# Reading a minibinder interface on ketosteroid isomerase

The surface this binder covers on ketosteroid isomerase is a stretch of β-sheet, with adjoining loops and a helix near the C-terminus. The sheet offers aromatic and aliphatic side chains alongside a few charged ones. The binder, 63 residues long, meets it with two helices and an N-terminal loop.

Target sequence: MTREEMDELFERHCAAEAANDVDAIMDTLAEDVEHDAVGDPQGTLRDPAAIAQRYRDLFDAISEDKMETVHRYYGEDFFVDESHWYGRATGTFLGIPGGNRPIDFRILHVCEIRDDKISRENVWLDTAAIMQQLTAPA

Starting binder: WHPSDADLRRMDELQQEAWRAFFRNFNARQAGESDEIIDRAGAEFEAAKQAPGDFRAEMFRRQ

A model of the two together, with the target as the first chain:
Amino acid sequence: MTREEMDELFERHCAAEAANDVDAIMDTLAEDVEHDAVGDPQGTLRDPAAIAQRYRDLFDAISEDKMETVHRYYGEDFFVDESHWYGRATGTFLGIPGGNRPIDFRILHVCEIRDDKISRENVWLDTAAIMQQLTAPA
Amino acid sequence: WHPSDADLRRMDELQQEAWRAFFRNFNARQAGESDEIIDRAGAEFEAAKQAPGDFRAEMFRRQ
Repeated sequence: MTREEMDELFERHCAAEAANDVDAIMDTLAEDVEHDAVGDPQGTLRDPAAIAQRYRDLFDAISEDKMETVHRYYGEDFFVDESHWYGRATGTFLGIPGGNRPIDFRILHVCEIRDDKISRENVWLDTAAIMQQLTAPA
Repeated sequence: WHPSDADLRRMDELQQEAWRAFFRNFNARQAGESDEIIDRAGAEFEAAKQAPGDFRAEMFRRQ
């Protein structure tokens, strides 16, 4: 897969996330994808129904305004995307009531590719920064 | 309730330890190391990534 094709794949994935379109998100993932939102108590998920539910739960917790790529790094069959996410905590996020507060944080995606799909996704949120923002005095 | 500065720093430390463990497994796979080496590093990552969540749960219990 070329760098341009990886960019198009990831941009399609991210656009689906911004639209809260779970079916479109799942279309970018391999049938046997390993999905790891690092720190999630459920750990790595491989069941498509469980992965789809993870996204629905996420969209109940936060609402994206924008996500800006800072850097993207490419291997032969993987990429790493360093981005900054901006939005609101519209529900309970990381066990903390969101209060509809604006939040912003760094996010890192390590995505492995097979057959033009994301075959493994490890997502790293800046958990300490998020907790600090959600618990700050009003 | 809010976490202390020390608790937030500890969360960062635990996440960085998990990140380093992740890369040991990732790099082993990229280098084509043996299944034994890859699987051991993978198990170390799975163990390390639980620590931030466990610590967060502990912080909530202490409130």

All structures and binding effects here are computed predictions, not experimental findings. Each variant is built on and compared with the reference, the best design up to that point.

## 1. W19L

In the binder's first helix, W19 lies against the target's L108, V110 and W124. W19L is predicted to strengthen binding to the target. The leucine keeps only the W124 contact, but the binder's F23 now reaches V110, so a smaller residue may let its neighbours settle onto the sheet. This variant becomes the reference.

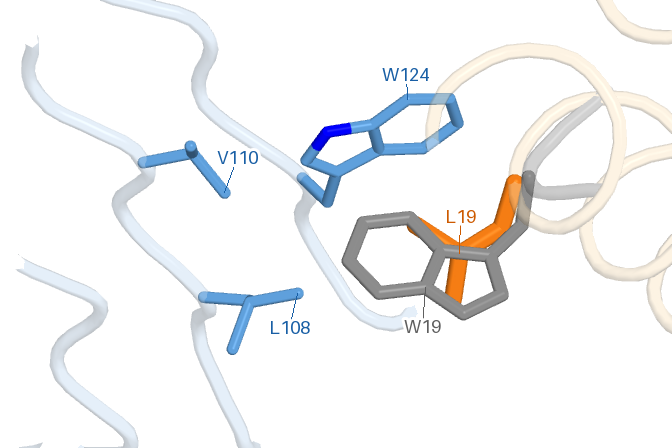
W19L near target L108, V110 and W124, with the old side chain gray, the new one orange and the target's residues blue. Throughout, dashed lines are the polar contacts of just the one model drawn; a bond that most other predictions lack is treated as absent in the text.

## 2. F45I

F45, in the binder's second helix, also touches target W124. The F45I variant shows much poorer predicted binding, and no reliable bound arrangement emerges. A short, β-branched isoleucine probably cannot replace the ring against that tryptophan, and F45 stays.

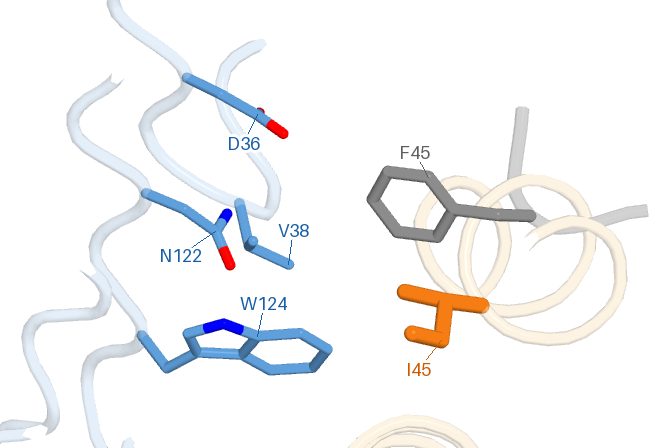
F45I with target D36, V38, N122 and W124.

## 3. K49L

One turn along, binder K49 forms a salt bridge with target D36 and a hydrogen bond to T44. Following K49L, this binder is expected to bind far less tightly. Its placement becomes uncertain, plausibly because leucine can make neither polar interaction. The reference keeps its lysine.

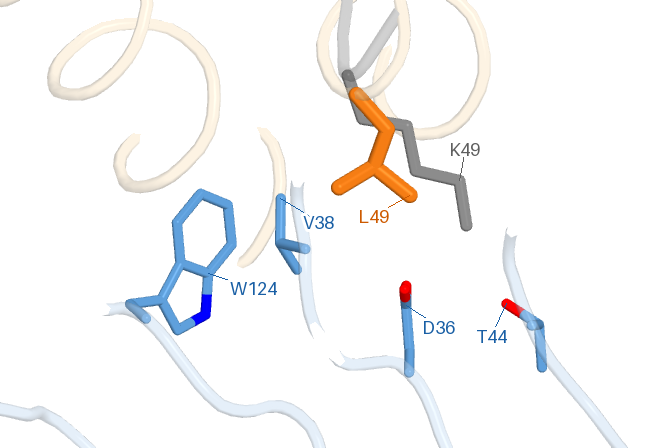
K49L laid onto the earlier design's pose, beside target D36, V38, T44 and W124.

## 4. Q30M+K49H

Binder Q30, in the first helix, rests on target F78, while K49 engages target D36 and T44. Q30M+K49H weakens modelled binding and is not kept. M30 still touches F78, H49 touches and hydrogen-bonds to D36, and binder Q15 gains contacts with target V38 and T127. Trading a salt bridge for a mostly neutral histidine may be the cost, though the two changes cannot be separated.

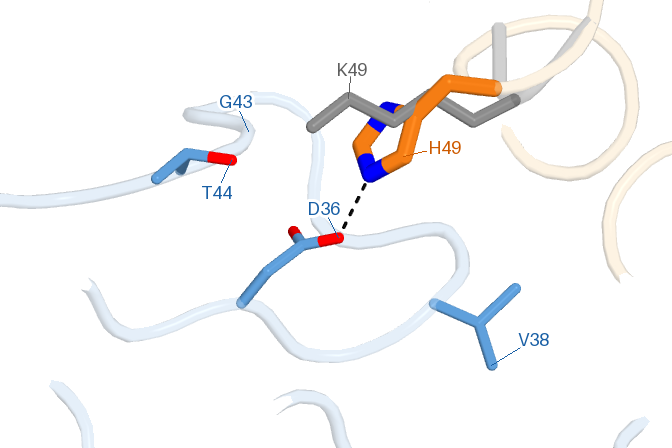
K49H with target D36, V38, G43 and T44.

## 5. F26R

F26, in the binder's first helix, sits among target F78, V110 and E112. The F26R variant shows much poorer computed binding, with no dependable pose. Arginine could in principle pair with E112, but the largely nonpolar patch seems to suit a phenyl ring better. F26 is retained.

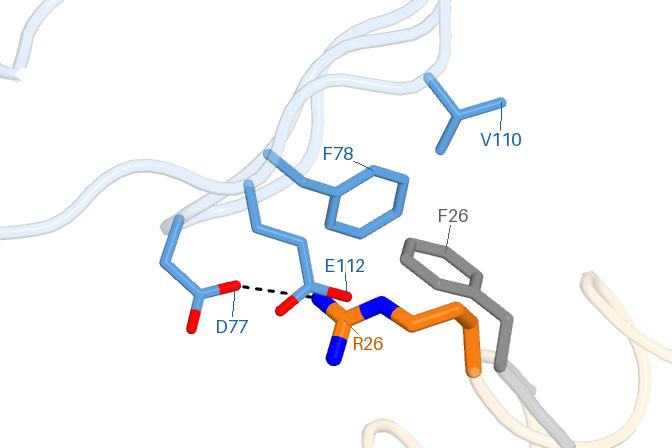
F26R with target D77, F78, V110 and E112.

## 6. G53M

G53, in the binder's second helix, has no consistent contact with the target. Following G53M, this binder is predicted to bind more tightly. M53 reaches G39 in a target loop, although binder M59 loses its contact with target M131. Glycine leaves the target's backbone accessible, and methionine may help both by covering it and by steadying the binder's helix. The reference now carries W19L+G53M.

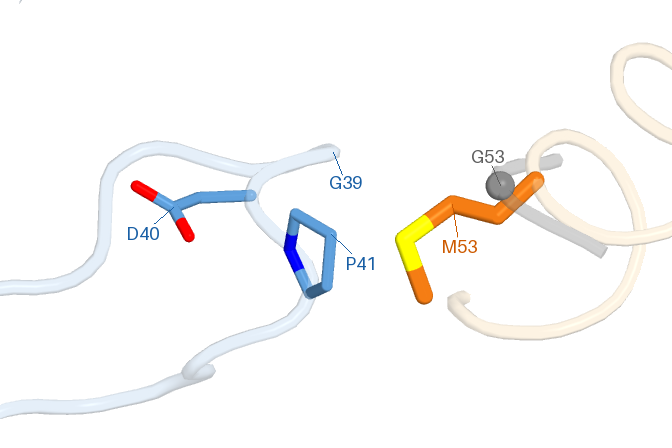
G53M with target G39, D40 and P41.

## 7. R29W

Binder R29, in the first helix, makes a salt bridge with target E112 while lying near the like-charged R120. R29W greatly weakens predicted binding, and the binder can no longer be placed with confidence. A bulky ring may fit poorly among these charged residues, though there is no trustworthy geometry to confirm it. R29 stays.

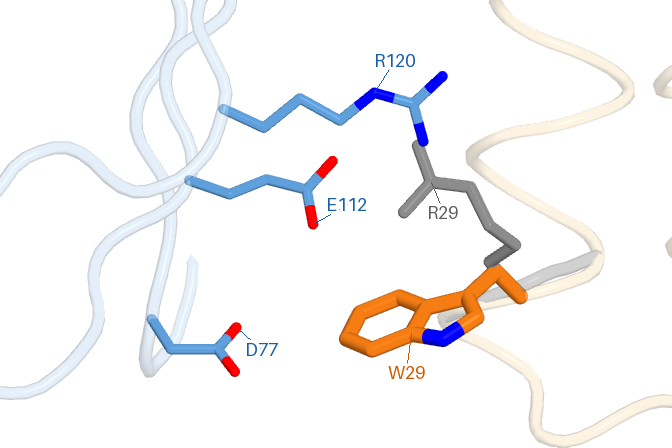
R29W laid onto the earlier design's pose, beside target D77, E112 and R120.

## 8. L8F

Early in the binder's first helix, L8 touches A128 and Q132 of the target helix. The L8F variant shows essentially unchanged binding in the model. F8 keeps both contacts and adds target M131, binder M11 picks up A128 and M131, and binder H2 exchanges packing against target T135 for a hydrogen bond to its backbone. The ring apparently fits, but the added contacts bring no clear benefit, so L8 remains.

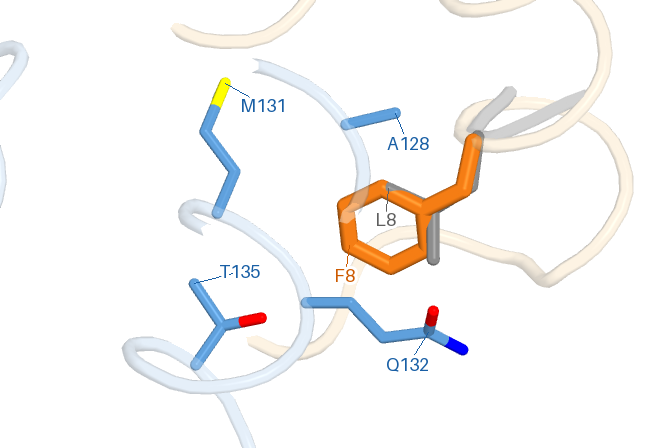
L8F with target A128, M131, Q132 and T135.

## 9. R29H

Here histidine replaces the binder arginine that pairs with target E112 beside R120. Following R29H, this binder is expected to bind much less tightly. The pose shifts, and H29 makes no lasting contact with the target. As with tryptophan, a ring may be a poor substitute for a flexible, charged side chain. The change is dropped.

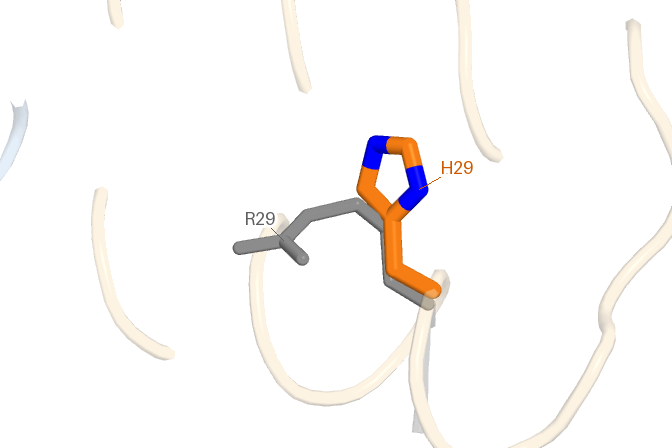
R29H with the old binder laid onto the new pose and no target residue close enough to draw.

## 10. R29M+K49H

This variant alters both helices, where binder R29 pairs with target E112, and binder K49 pairs with target D36 and now touches V38. R29M+K49H sharply weakens computed binding, leaving no convincing complex. Both salt bridges are removed, which may matter, but each change's share is unknown. The reference stands.

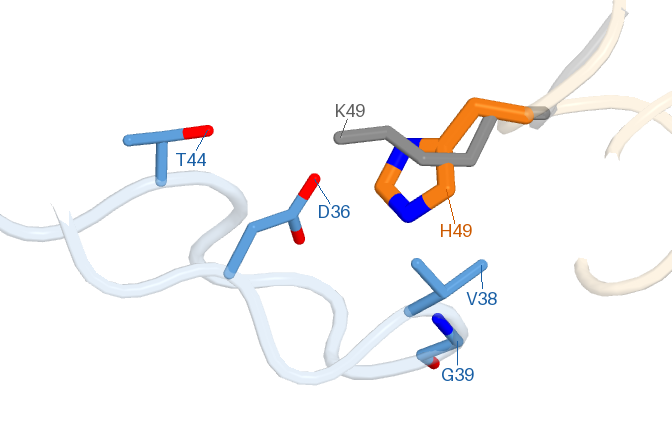
K49H, with the variant laid onto the earlier design's pose, beside target D36, V38, G39 and T44.

## 11. L19K+R56F

In the current reference, binder L19 touches target L108 and W124, and R56 in the second helix lies against target L94 and M131. The L19K+R56F variant shows far poorer predicted binding, and its pose is unresolved. A charge beside the nonpolar sheet, a rigid ring at position 56, or the combination could be responsible. Neither change is kept.

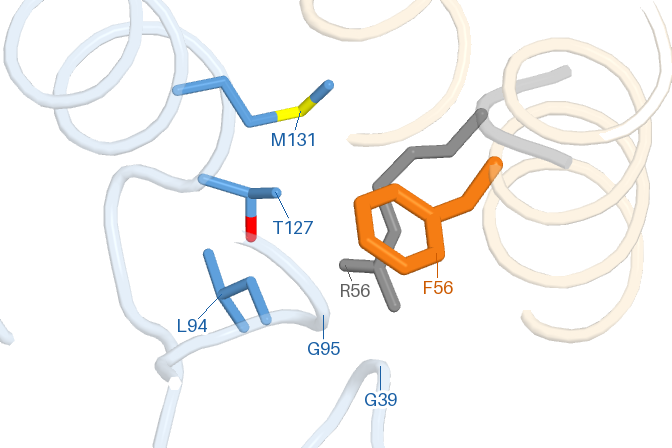
R56F with target G39, L94, G95, T127 and M131.

## 12. M53Q+F60H

Two residues of the binder's second helix meet target loops, M53 at G39 and F60 at I96. Following M53Q+F60H, this binder is predicted to bind far less tightly, with no well-defined position on the target. Both changes make a nonpolar contact more polar, a likely cost that cannot be assigned to either alone. M53 and F60 stay.

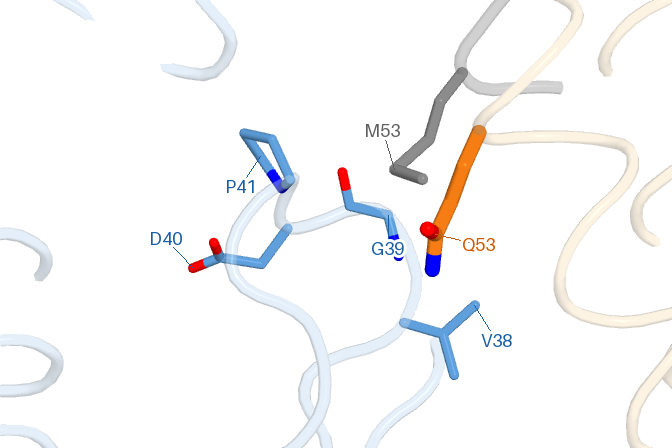
M53Q with target V38, G39, D40 and P41.

## 13. R56E

This change reverses the charge of binder R56, which lies along target L94 and M131. R56E greatly weakens modelled binding and yields no reliable pose. A carboxylate may be unwelcome beside these nonpolar residues, on a surface that also carries the target's acidic D40 and D126. The reference keeps R56.

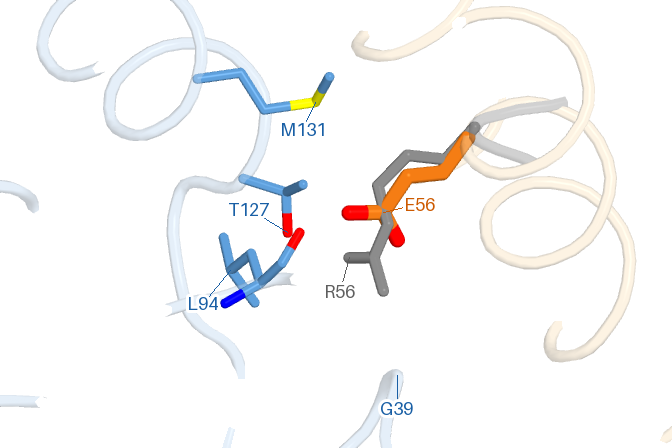
R56E laid onto the earlier design's pose, beside target G39, L94, T127 and M131.

## 14. P3F+P52W

P3, in the binder's N-terminal loop, touches target T135, while P52 in the second helix has no regular partner on the target. The P3F+P52W variant shows better predicted binding and becomes the reference.

F3 spans target M131 and T135, and W52 covers target V38 and G39. Nearby contacts rearrange: binder M11 gains target A128 and M131 and binder D12 gains A128, while binder W1 and H2 leave T135 and L8 leaves A128. Added nonpolar packing probably helps, as might removing a proline from a helix, but the credit belongs to the pair.

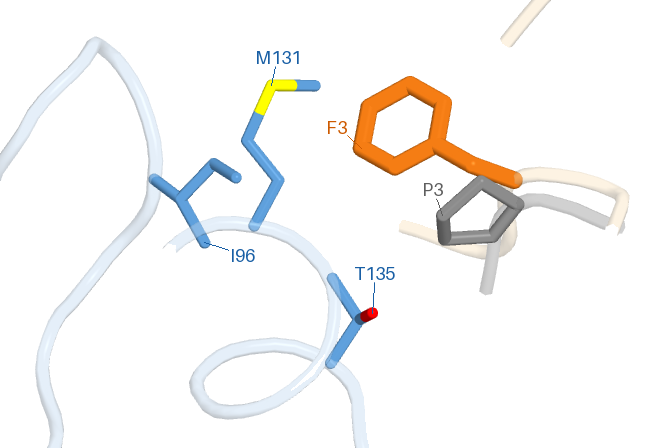
P3F with target I96, M131 and T135.

## 15. R29E

In the new reference, binder R29 still pairs with target E112 and sits near R120. Following R29E, this binder is expected to bind about as tightly as the reference. The salt bridge is gone and E29 lies near the like-charged E112, although the repulsion from R120 is also removed. The bridge thus appears dispensable in this background, and the earlier losses at this position may reflect side-chain shape or polarity. R29 is retained.

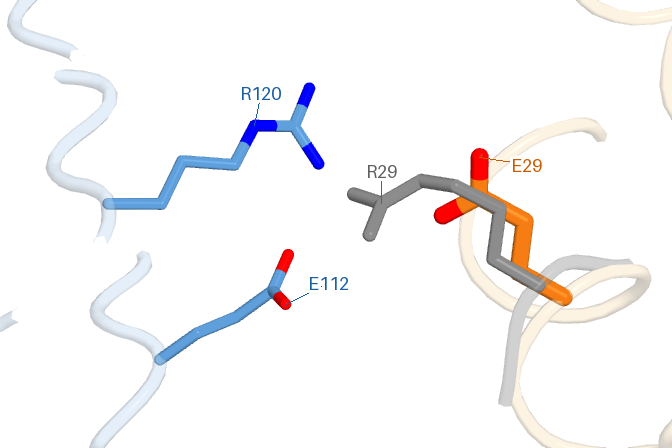
R29E with target E112 and R120.

## 16. R56T

Binder R56 now donates a hydrogen bond to the backbone of target G39. R56T leaves predicted binding roughly unchanged and is not adopted. T56 makes no persistent target contact, so the hydrogen bond seems to contribute little. Glutamate may have been costly for the charge it introduced, although it was tried on an earlier reference.

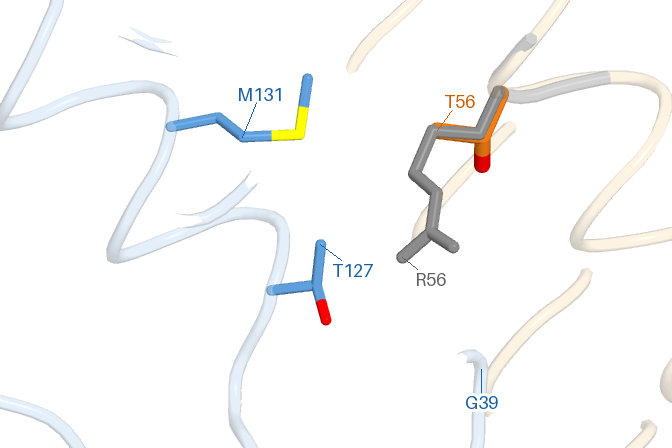
R56T with target G39, T127 and M131.

## 17. L19K

Binder L19, which now touches only target W124, is changed to lysine on its own. The L19K variant shows about the same computed binding, and L19 stays. K19 lies against target L108 and W124, presumably using its aliphatic stem much as leucine uses its side chain. This casts suspicion on R56F in variant 11, though the different background prevents a firm assignment.

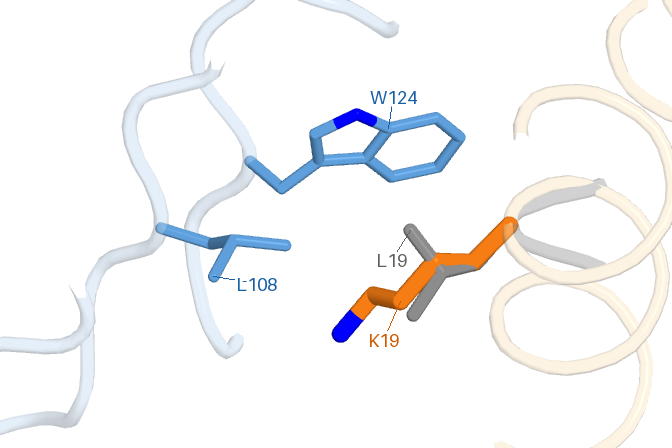
L19K with target L108 and W124.

## What this target wants from a binder

The best design is variant 14, which carries P3F+W19L+P52W+G53M. It is predicted to bind far better than the starting binder, and its interface is modelled with confidence.

Final binder: WHFSDADLRRMDELQQEALRAFFRNFNARQAGESDEIIDRAGAEFEAAKQAWMDFRAEMFRRQ

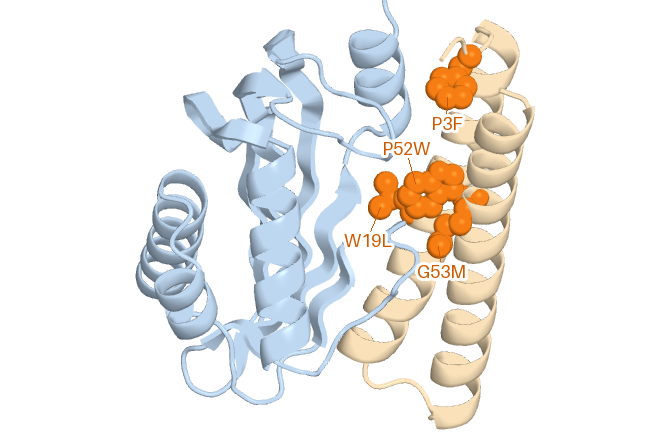
The whole final complex, with the target pale blue, the binder pale orange and the side chains that differ from the start as orange spheres.

The predictions favor a nonpolar core over the sheet. Binder Q15, A18, L19, F22 and F45 surround target W124, with Q15 also hydrogen-bonding to target T127 and the L125 backbone. Binder F23 and F26 extend the cover across target F78, V80, L108 and V110. Phenylalanine is preferred to isoleucine at 45 and to arginine at 26, whereas position 19 does better with leucine than tryptophan and can accept lysine.

Around that core, they favor large nonpolar side chains on the target's loops and helix: binder W52 and M53 at target V38 and G39, binder F3 at target M131 and T135, and binder F60 at target I96 and M131. Of these, only M53 is supported by a change made alone. Extra bulk at position 8 adds no clear benefit.

Among the binder's charged positions, the predictions favor keeping K49 opposite target D36, since every variant that replaces it fares worse. In the best design, position 29 accepts arginine or glutamate, and position 56 accepts arginine or threonine. On the evidence of the earlier reference, the changes to avoid are rings at 29, a negative charge at 56, and polar replacements at 53 and 60 together.